# Side chains at the interface of a DUF6950 minibinder

A loop histidine, whose ring can both pack and form hydrogen bonds, marked the site on the target, a DUF6950 family protein from Klebsiella variicola. Nearby, a target helix displayed a leucine and a tyrosine among lysines. All structures and outcomes described here were computed, not measured.

Target: MNNIYKIAEDVLSKPFIQGENDCNILALRVLDEVAGTEWVKVAKYKTLKAGYKQLKSLGYTYTIDIIKEYADEVTHTIDGDIWVDNEDNHTLALVMSDRLVRVNSEHDGFTLSHKNNKGTYYRIRK

Starting binder, 63 residues: SKLREIARSILKDFTGDLTMSDLVEYMMAYLSQVKGMKVPKSEVKKMLEEVHEENKSFVVLPD

The two are predicted to dock like this:
Amino acid sequence: MNNIYKIAEDVLSKPFIQGENDCNILALRVLDEVAGTEWVKVAKYKTLKAGYKQLKSLGYTYTIDIIKEYADEVTHTIDGDIWVDNEDNHTLALVMSDRLVRVNSEHDGFTLSHKNNKGTYYRIRK
Amino acid sequence: SKLREIARSILKDFTGDLTMSDLVEYMMAYLSQVKGMKVPKSEVKKMLEEVHEENKSFVVLPD
């Protein structure tokens, strides 16, 4: 999982920037790497309004809905799995080193946090 | 309140564009991803419904 580790390292090294380095972009970068897709190009618009409208025009409500077309729900995680918050399906994280790469509490970057049972885990098919 | 002002702005920006269900999801995304706020969906829905009722003269929701 060399390229997934590099994605995690890159995201952790950068500030949070909506549309550039956010949890949706993180998840789509992982999707593109594992499944060979080009979904990150679709997410190029910088405003949440523009991004949400584009998502809706494609028939999706959440970024995780895109991921789920390429993924299966799992209970036993590995590096590269995507976590989604059950209470807010807009919040995503990456499983790496038995942790979650997710937006930090100050909302200015990413951090490693503990995995939890308050979300659902998805494994992208190769 | 801040939540009320956000709801009002969203309703104005999307008049005739999104259903109430879509507005709830958009506001959830905005609060979590732009403002870094964790607000239960039930509270977001309640606030949007209250503000919509108060401002029906300029906010139109699609069917």

The binder's second helix lay across the site, touching the histidine, H90, and target L48 and Y52. Its first helix and the following loop met target K49 and K53. Each mutant was made from the best design so far, called the template, and compared with it. All changes were in the binder.

## 1. E25→D + Q33→V

On this prediction, E25→D + Q33→V made binding weaker. Binder E25 had rested against target Y52, T61 and Y62 and hydrogen-bonded to Y62 and H90, while binder Q33 bonded to target N24, H90 and H107. The mutant could not be placed reliably. Aspartate's shorter reach or valine's lack of an amide may have been responsible.

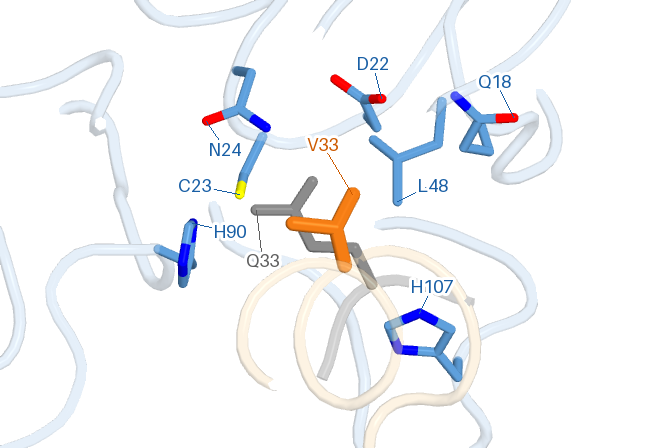
Q33→V near target N24, H90 and H107, with the old side chain gray, the new one orange and target residues blue. Only one of the repeated predictions is pictured each time, with dashes for its possible hydrogen bonds; the description keeps to bonds found in a majority of the models.

## 2. F14→W + M28→I

With F14→W + M28→I, modelled binding was diminished. Binder F14 had lain against target K49 and K53, and binder M28 against target D88. No dependable binding geometry emerged, leaving it unclear whether the larger ring or the branched isoleucine fitted poorly.

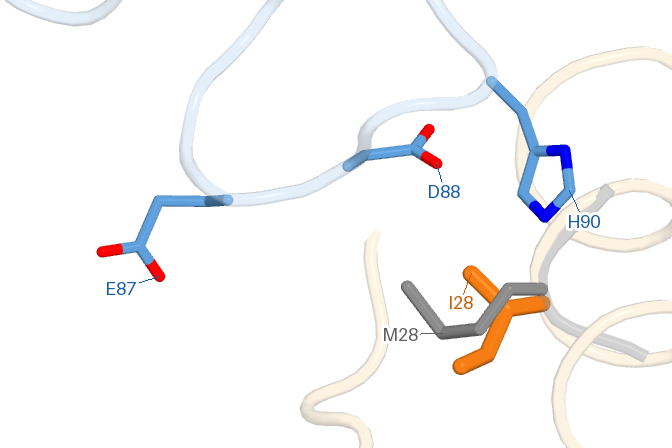
M28→I beside target E87, D88 and H90.

## 3. D13→E + D22→T

Predicted affinity after D13→E + D22→T was greatly reduced. Binder D13 and D22 had made backbone hydrogen bonds with target K49 and Y52, respectively, and D22 also formed a salt bridge with target K56. Threonine removed that charge, a plausible cost, but the mutant's position was uncertain and neither change was tested alone.

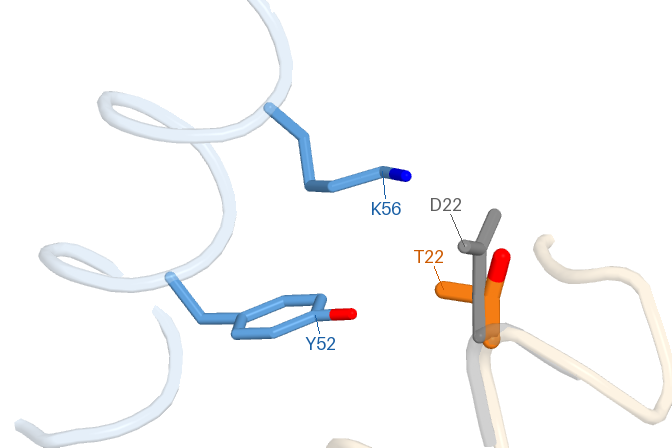
D22→T beside target Y52 and K56.

## 4. K38→R + K56→P

K38→R + K56→P was predicted to give a tighter binder. Arginine kept the salt bridge from binder loop position 38 to target D85, while binder position 56 had no lasting target contact before or after. Arginine's broad guanidinium may have paired better with the carboxylate, or proline may have stiffened its loop, but the contacts did not explain the gain. This mutant became the template.

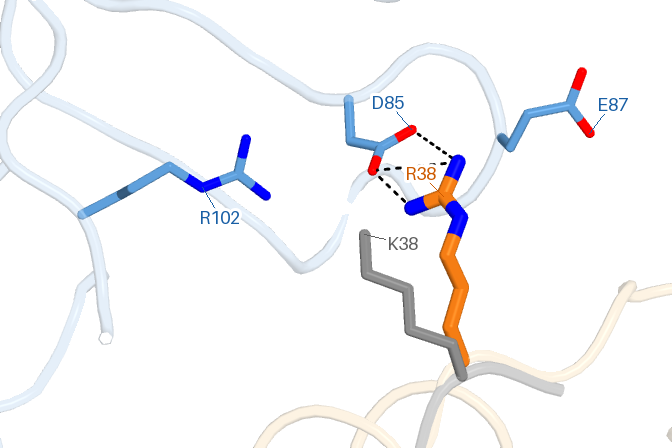
K38→R near target D85, E87 and R102.

## 5. R4→K + D17→E + V34→L

In the model, R4→K + D17→E + V34→L made binding stronger. Binder position 4 stayed out of steady contact, and E17 preserved the salt bridge to target K53. On the second helix, L34 retained valine's contact with target L48 and also reached Q18. Neighbouring binder Q33 gained packing against target H90 and a hydrogen bond to T91.

The longer leucine may have seated this part of the helix more snugly, although its contribution was not isolated. All three changes were carried forward.

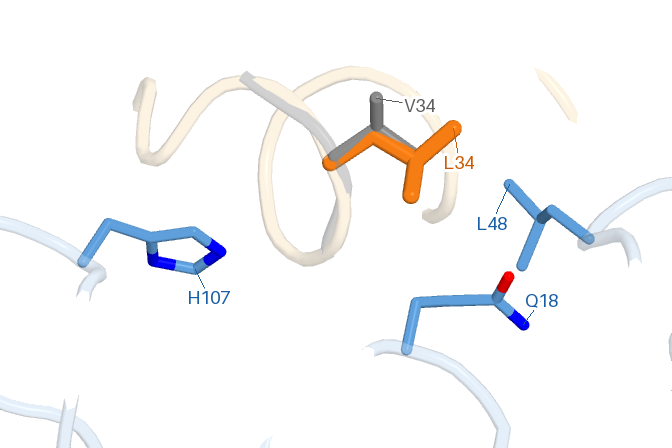
V34→L among target Q18, L48 and H107.

## 6. E17→D + Y26→G + L34→Y

When E17→D + Y26→G + L34→Y was examined, computed binding fell sharply, and no credible complex emerged. Binder Y26 had covered target L48, K49 and Y52 and hydrogen-bonded to the K49 backbone. Glycine removed that ring and may have destabilized the helix, while tyrosine at 34 may have crowded target Q18 and L48. Aspartate at 17 had already paired with target K53 in earlier designs.

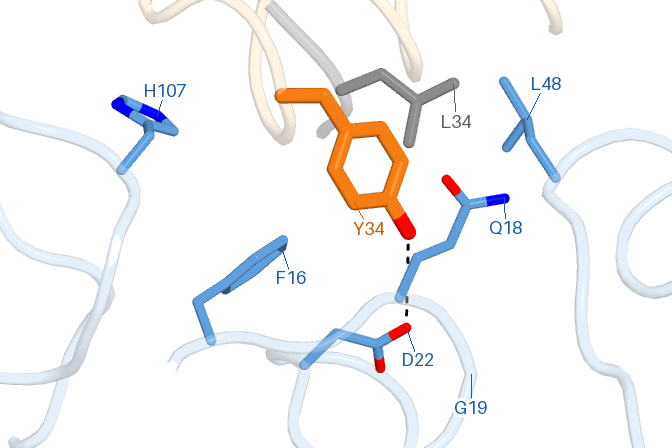
L34→Y near target F16, Q18, L48 and H107.

## 7. Q33→I + L34→F + G36→D

Expected affinity after Q33→I + L34→F + G36→D was much lower, with the binder's placement unresolved. Isoleucine could not offer glutamine's side-chain hydrogen bonds around target H90 and T91. Phenylalanine added bulk where leucine had met target Q18 and L48, and aspartate replaced a loop glycine that only grazed target H107. Any of these could have contributed.

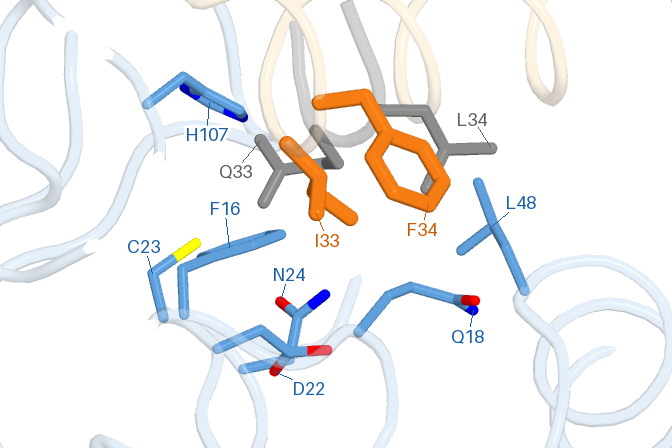
Q33→I + L34→F near target Q18, N24, L48 and H107.

## 8. E25→F + R38→M

E25→F + R38→M gave a far looser binder in the prediction, and no trustworthy arrangement on the target. Phenylalanine lacked the carboxylate that binder E25 had presented to target Y62 and H90, and methionine could not form a salt bridge with target D85. Hydrophobic surface apparently did not compensate for the missing polar groups.

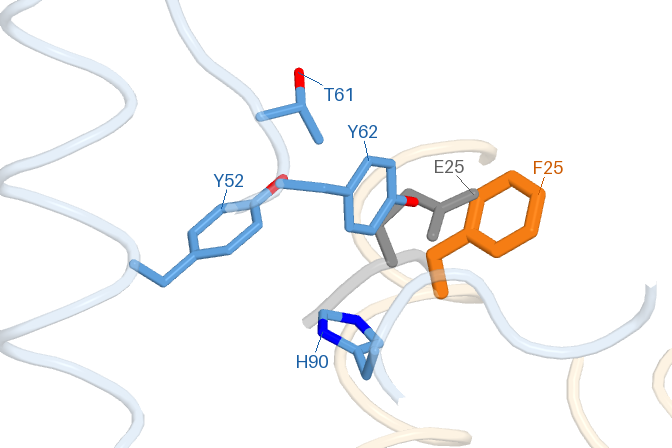
E25→F among target Y52, T61, Y62 and H90.

## 9. E25→Q + Y26→W

As computed, E25→Q + Y26→W made binding much weaker. Glutamine kept glutamate's length near target Y62 and H90, but lost its charge and exchanged an acceptor for a donor. Tryptophan enlarged the ring that had fitted against target L48, K49 and Y52. Without a reliable structure, either seemingly conservative change remained suspect.

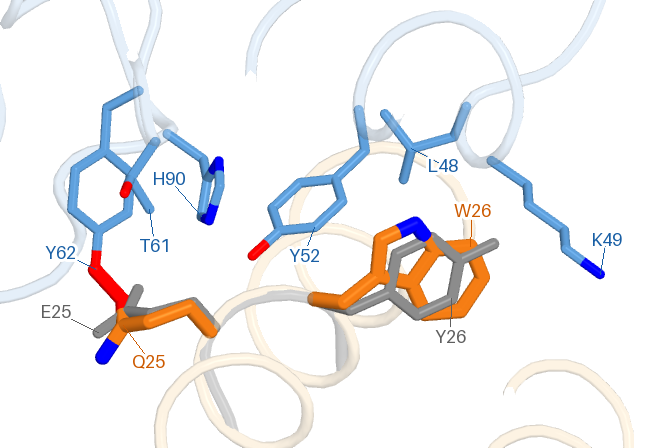
E25→Q + Y26→W near target L48, K49, Y52, Y62 and H90.

## 10. F14→L + R38→N

With F14→L + R38→N, predicted binding was essentially unaffected. Leucine still touched target K49 but no longer K53, and asparagine gave up the salt bridge to target D85. Elsewhere, binder D22 gained a hydrogen bond to target Y52. Either the lost contacts mattered little or the gain offset them. The template kept F14 and R38.

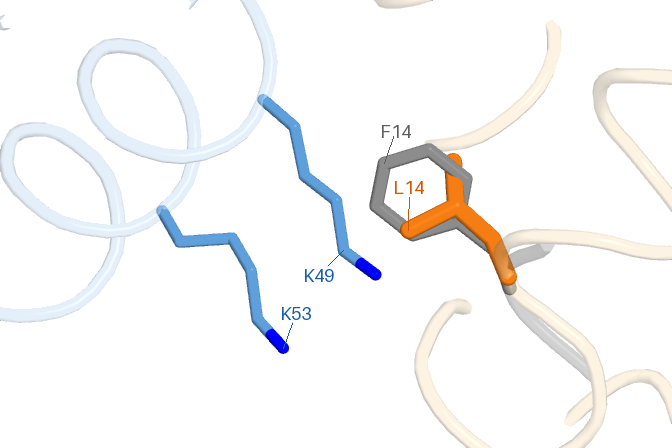
F14→L beside target K49 and K53.

## 11. Y26→N + S32→M

Modelled affinity after Y26→N + S32→M dropped steeply, and the mode of binding was left in doubt. Asparagine was probably too small and polar to replace tyrosine against target L48, K49 and Y52. However, methionine also removed the binder hydroxyl that had hydrogen-bonded to target D88, so the cost could have been shared.

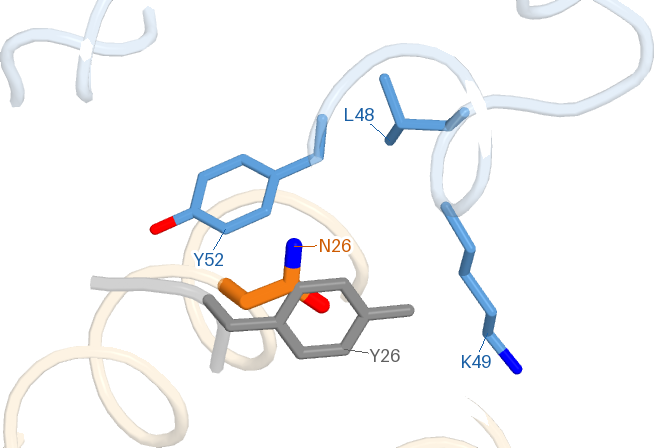
Y26→N beside target L48, K49 and Y52.

## 12. A29→T + Q33→T

A29→T + Q33→T was expected to make the binder far looser, and it yielded no convincing fit. Binder A29 had nestled against target L48 and H90, where a branched side chain may have lacked room. At 33, threonine stayed polar but was perhaps too short to reach target H90 and T91. Threonine also favors helices less than either original residue.

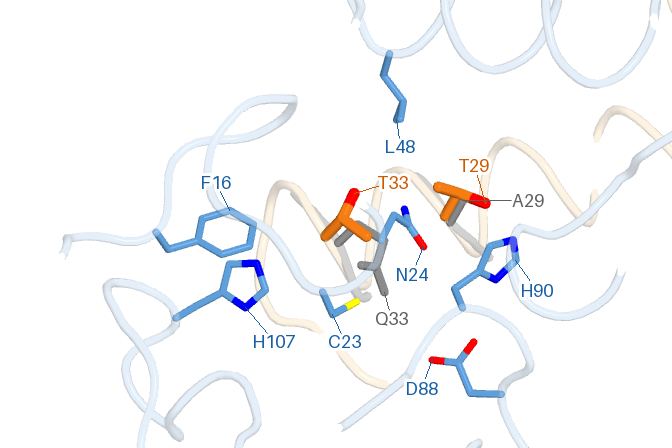
A29→T + Q33→T near target N24, L48, H90 and H107.

## 13. F14→W + E17→W + S32→Q

On this prediction, F14→W + E17→W + S32→Q weakened binding greatly. Binder W14 kept both lysine contacts and added target Y52, but W17 merely leaned on target K53 where glutamate had formed a salt bridge. Binder Q32 traded serine's bond to target D88 for a backbone hydrogen bond with H107.

Next door, binder Q33 lost its hold on target H90 and T91. The added aromatic packing seemed unable to repay these losses, some of them at an unchanged residue.

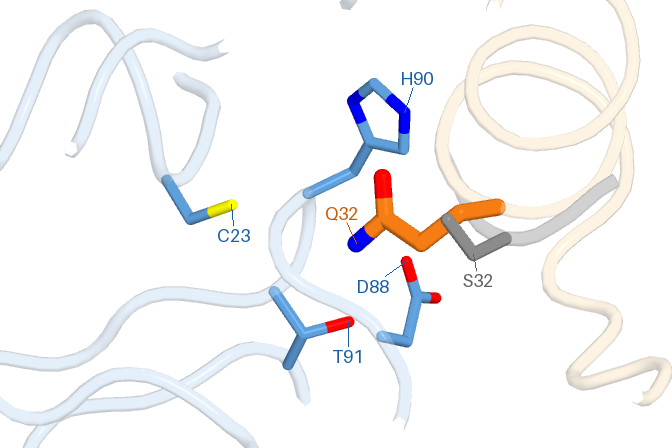
S32→Q near target C23, D88, H90 and T91.

## 14. E25→R + Y30→F + R38→L

With E25→R + Y30→F + R38→L, computed binding was severely diminished. Arginine reversed the charge facing target Y62 and H90, phenylalanine removed the hydroxyl from a ring touching target L48, and leucine could not pair with target D85. The complex was too uncertain to inspect, but the charge reversal was a likely cause, since mutant 10 had tolerated an uncharged residue at 38.

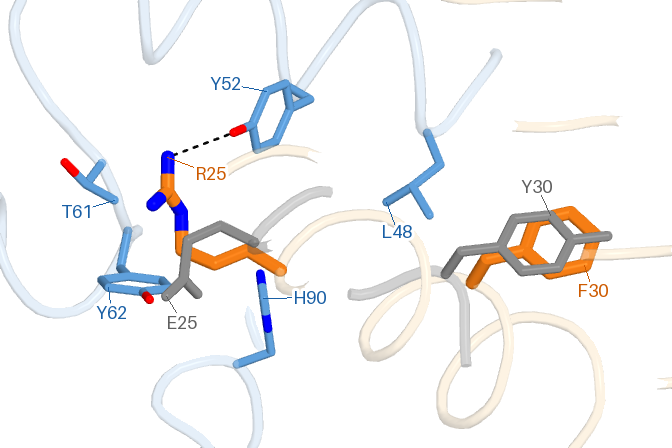
E25→R + Y30→F near target L48, Y52, Y62 and H90.

## 15. D13→E + E25→Q + A29→I

Predicted affinity after D13→E + E25→Q + A29→I was heavily reduced, with no well-defined interface. The backbone bond between binder position 13 and target K49 need not have depended on side-chain length. Likelier liabilities were the neutral amide at 25 and isoleucine's bulk against target L48 and H90, though D13→E could not be cleared.

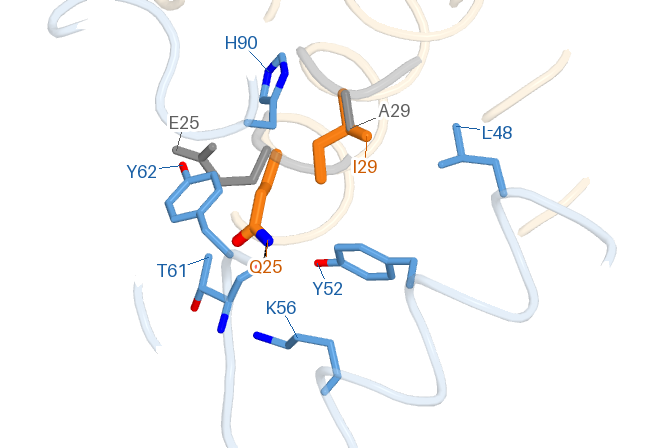
E25→Q + A29→I near target L48, Y52, Y62 and H90.

## 16. F14→D + R38→K

F14→D + R38→K made a much looser binder in the model. Binder D14 formed salt bridges with target K49 and K53, and K38 kept the one with target D85. Binder D22 even gained contacts with target Y52 and K56. However, binder A29 and Y30 both lost their packing against target L48. The new charge pairs may have shifted the binder at the expense of hydrophobic contact, and exposed salt bridges often add little because water competes for them.

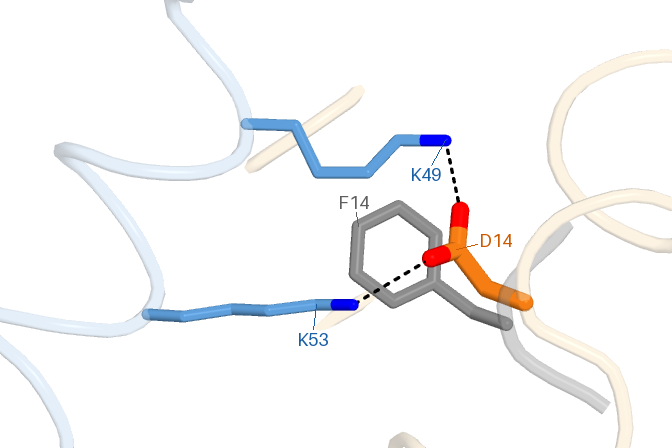
F14→D beside target K49 and K53.

## What the target wants from a binder

The best design was mutant 5, which carried R4→K + D17→E + V34→L + K38→R + K56→P. Its interface was modelled with confidence, and its predicted binding was far better than the starting binder's.

Final binder: SKLKEIARSILKDFTGELTMSDLVEYMMAYLSQLKGMRVPKSEVKKMLEEVHEENPSFVVLPD

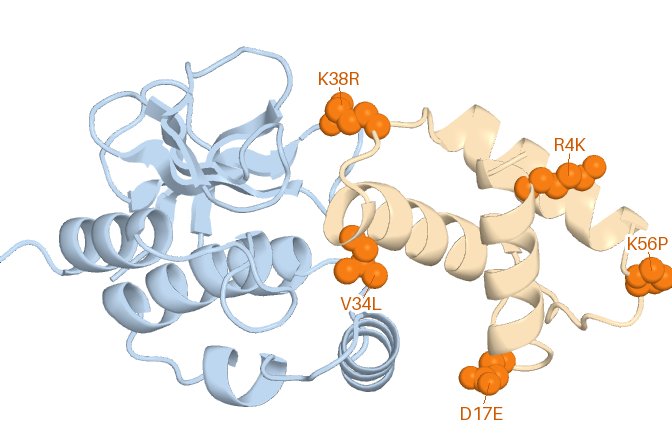
The final complex, with the target pale blue, the binder pale orange and side chains that differ from the start as orange spheres.

Because changes always came in groups, preferences at single positions remained inferences. The predictions favored an interface carried by the binder's second helix. Its polar anchors were glutamate at 25, facing target Y62 and H90, and glutamine at 33, reaching target H90 and T91. Around target L48, they favored tyrosine at 26, a small alanine at 29, an aromatic ring at 30 and leucine at 34.

At the edges, the best design kept acidic residues at 17 and 22 for target K53 and K56, and serine at 32 for target D88. Binder positions 14 and 38 looked more forgiving, since leucine and asparagine together roughly matched phenylalanine and arginine.

The predictions argued against replacing binder E25, Y26 or Q33, even with similar residues, and against enlarging A29. They also disfavored adding peripheral salt bridges or rings at the expense of the central contacts with target L48 and H90.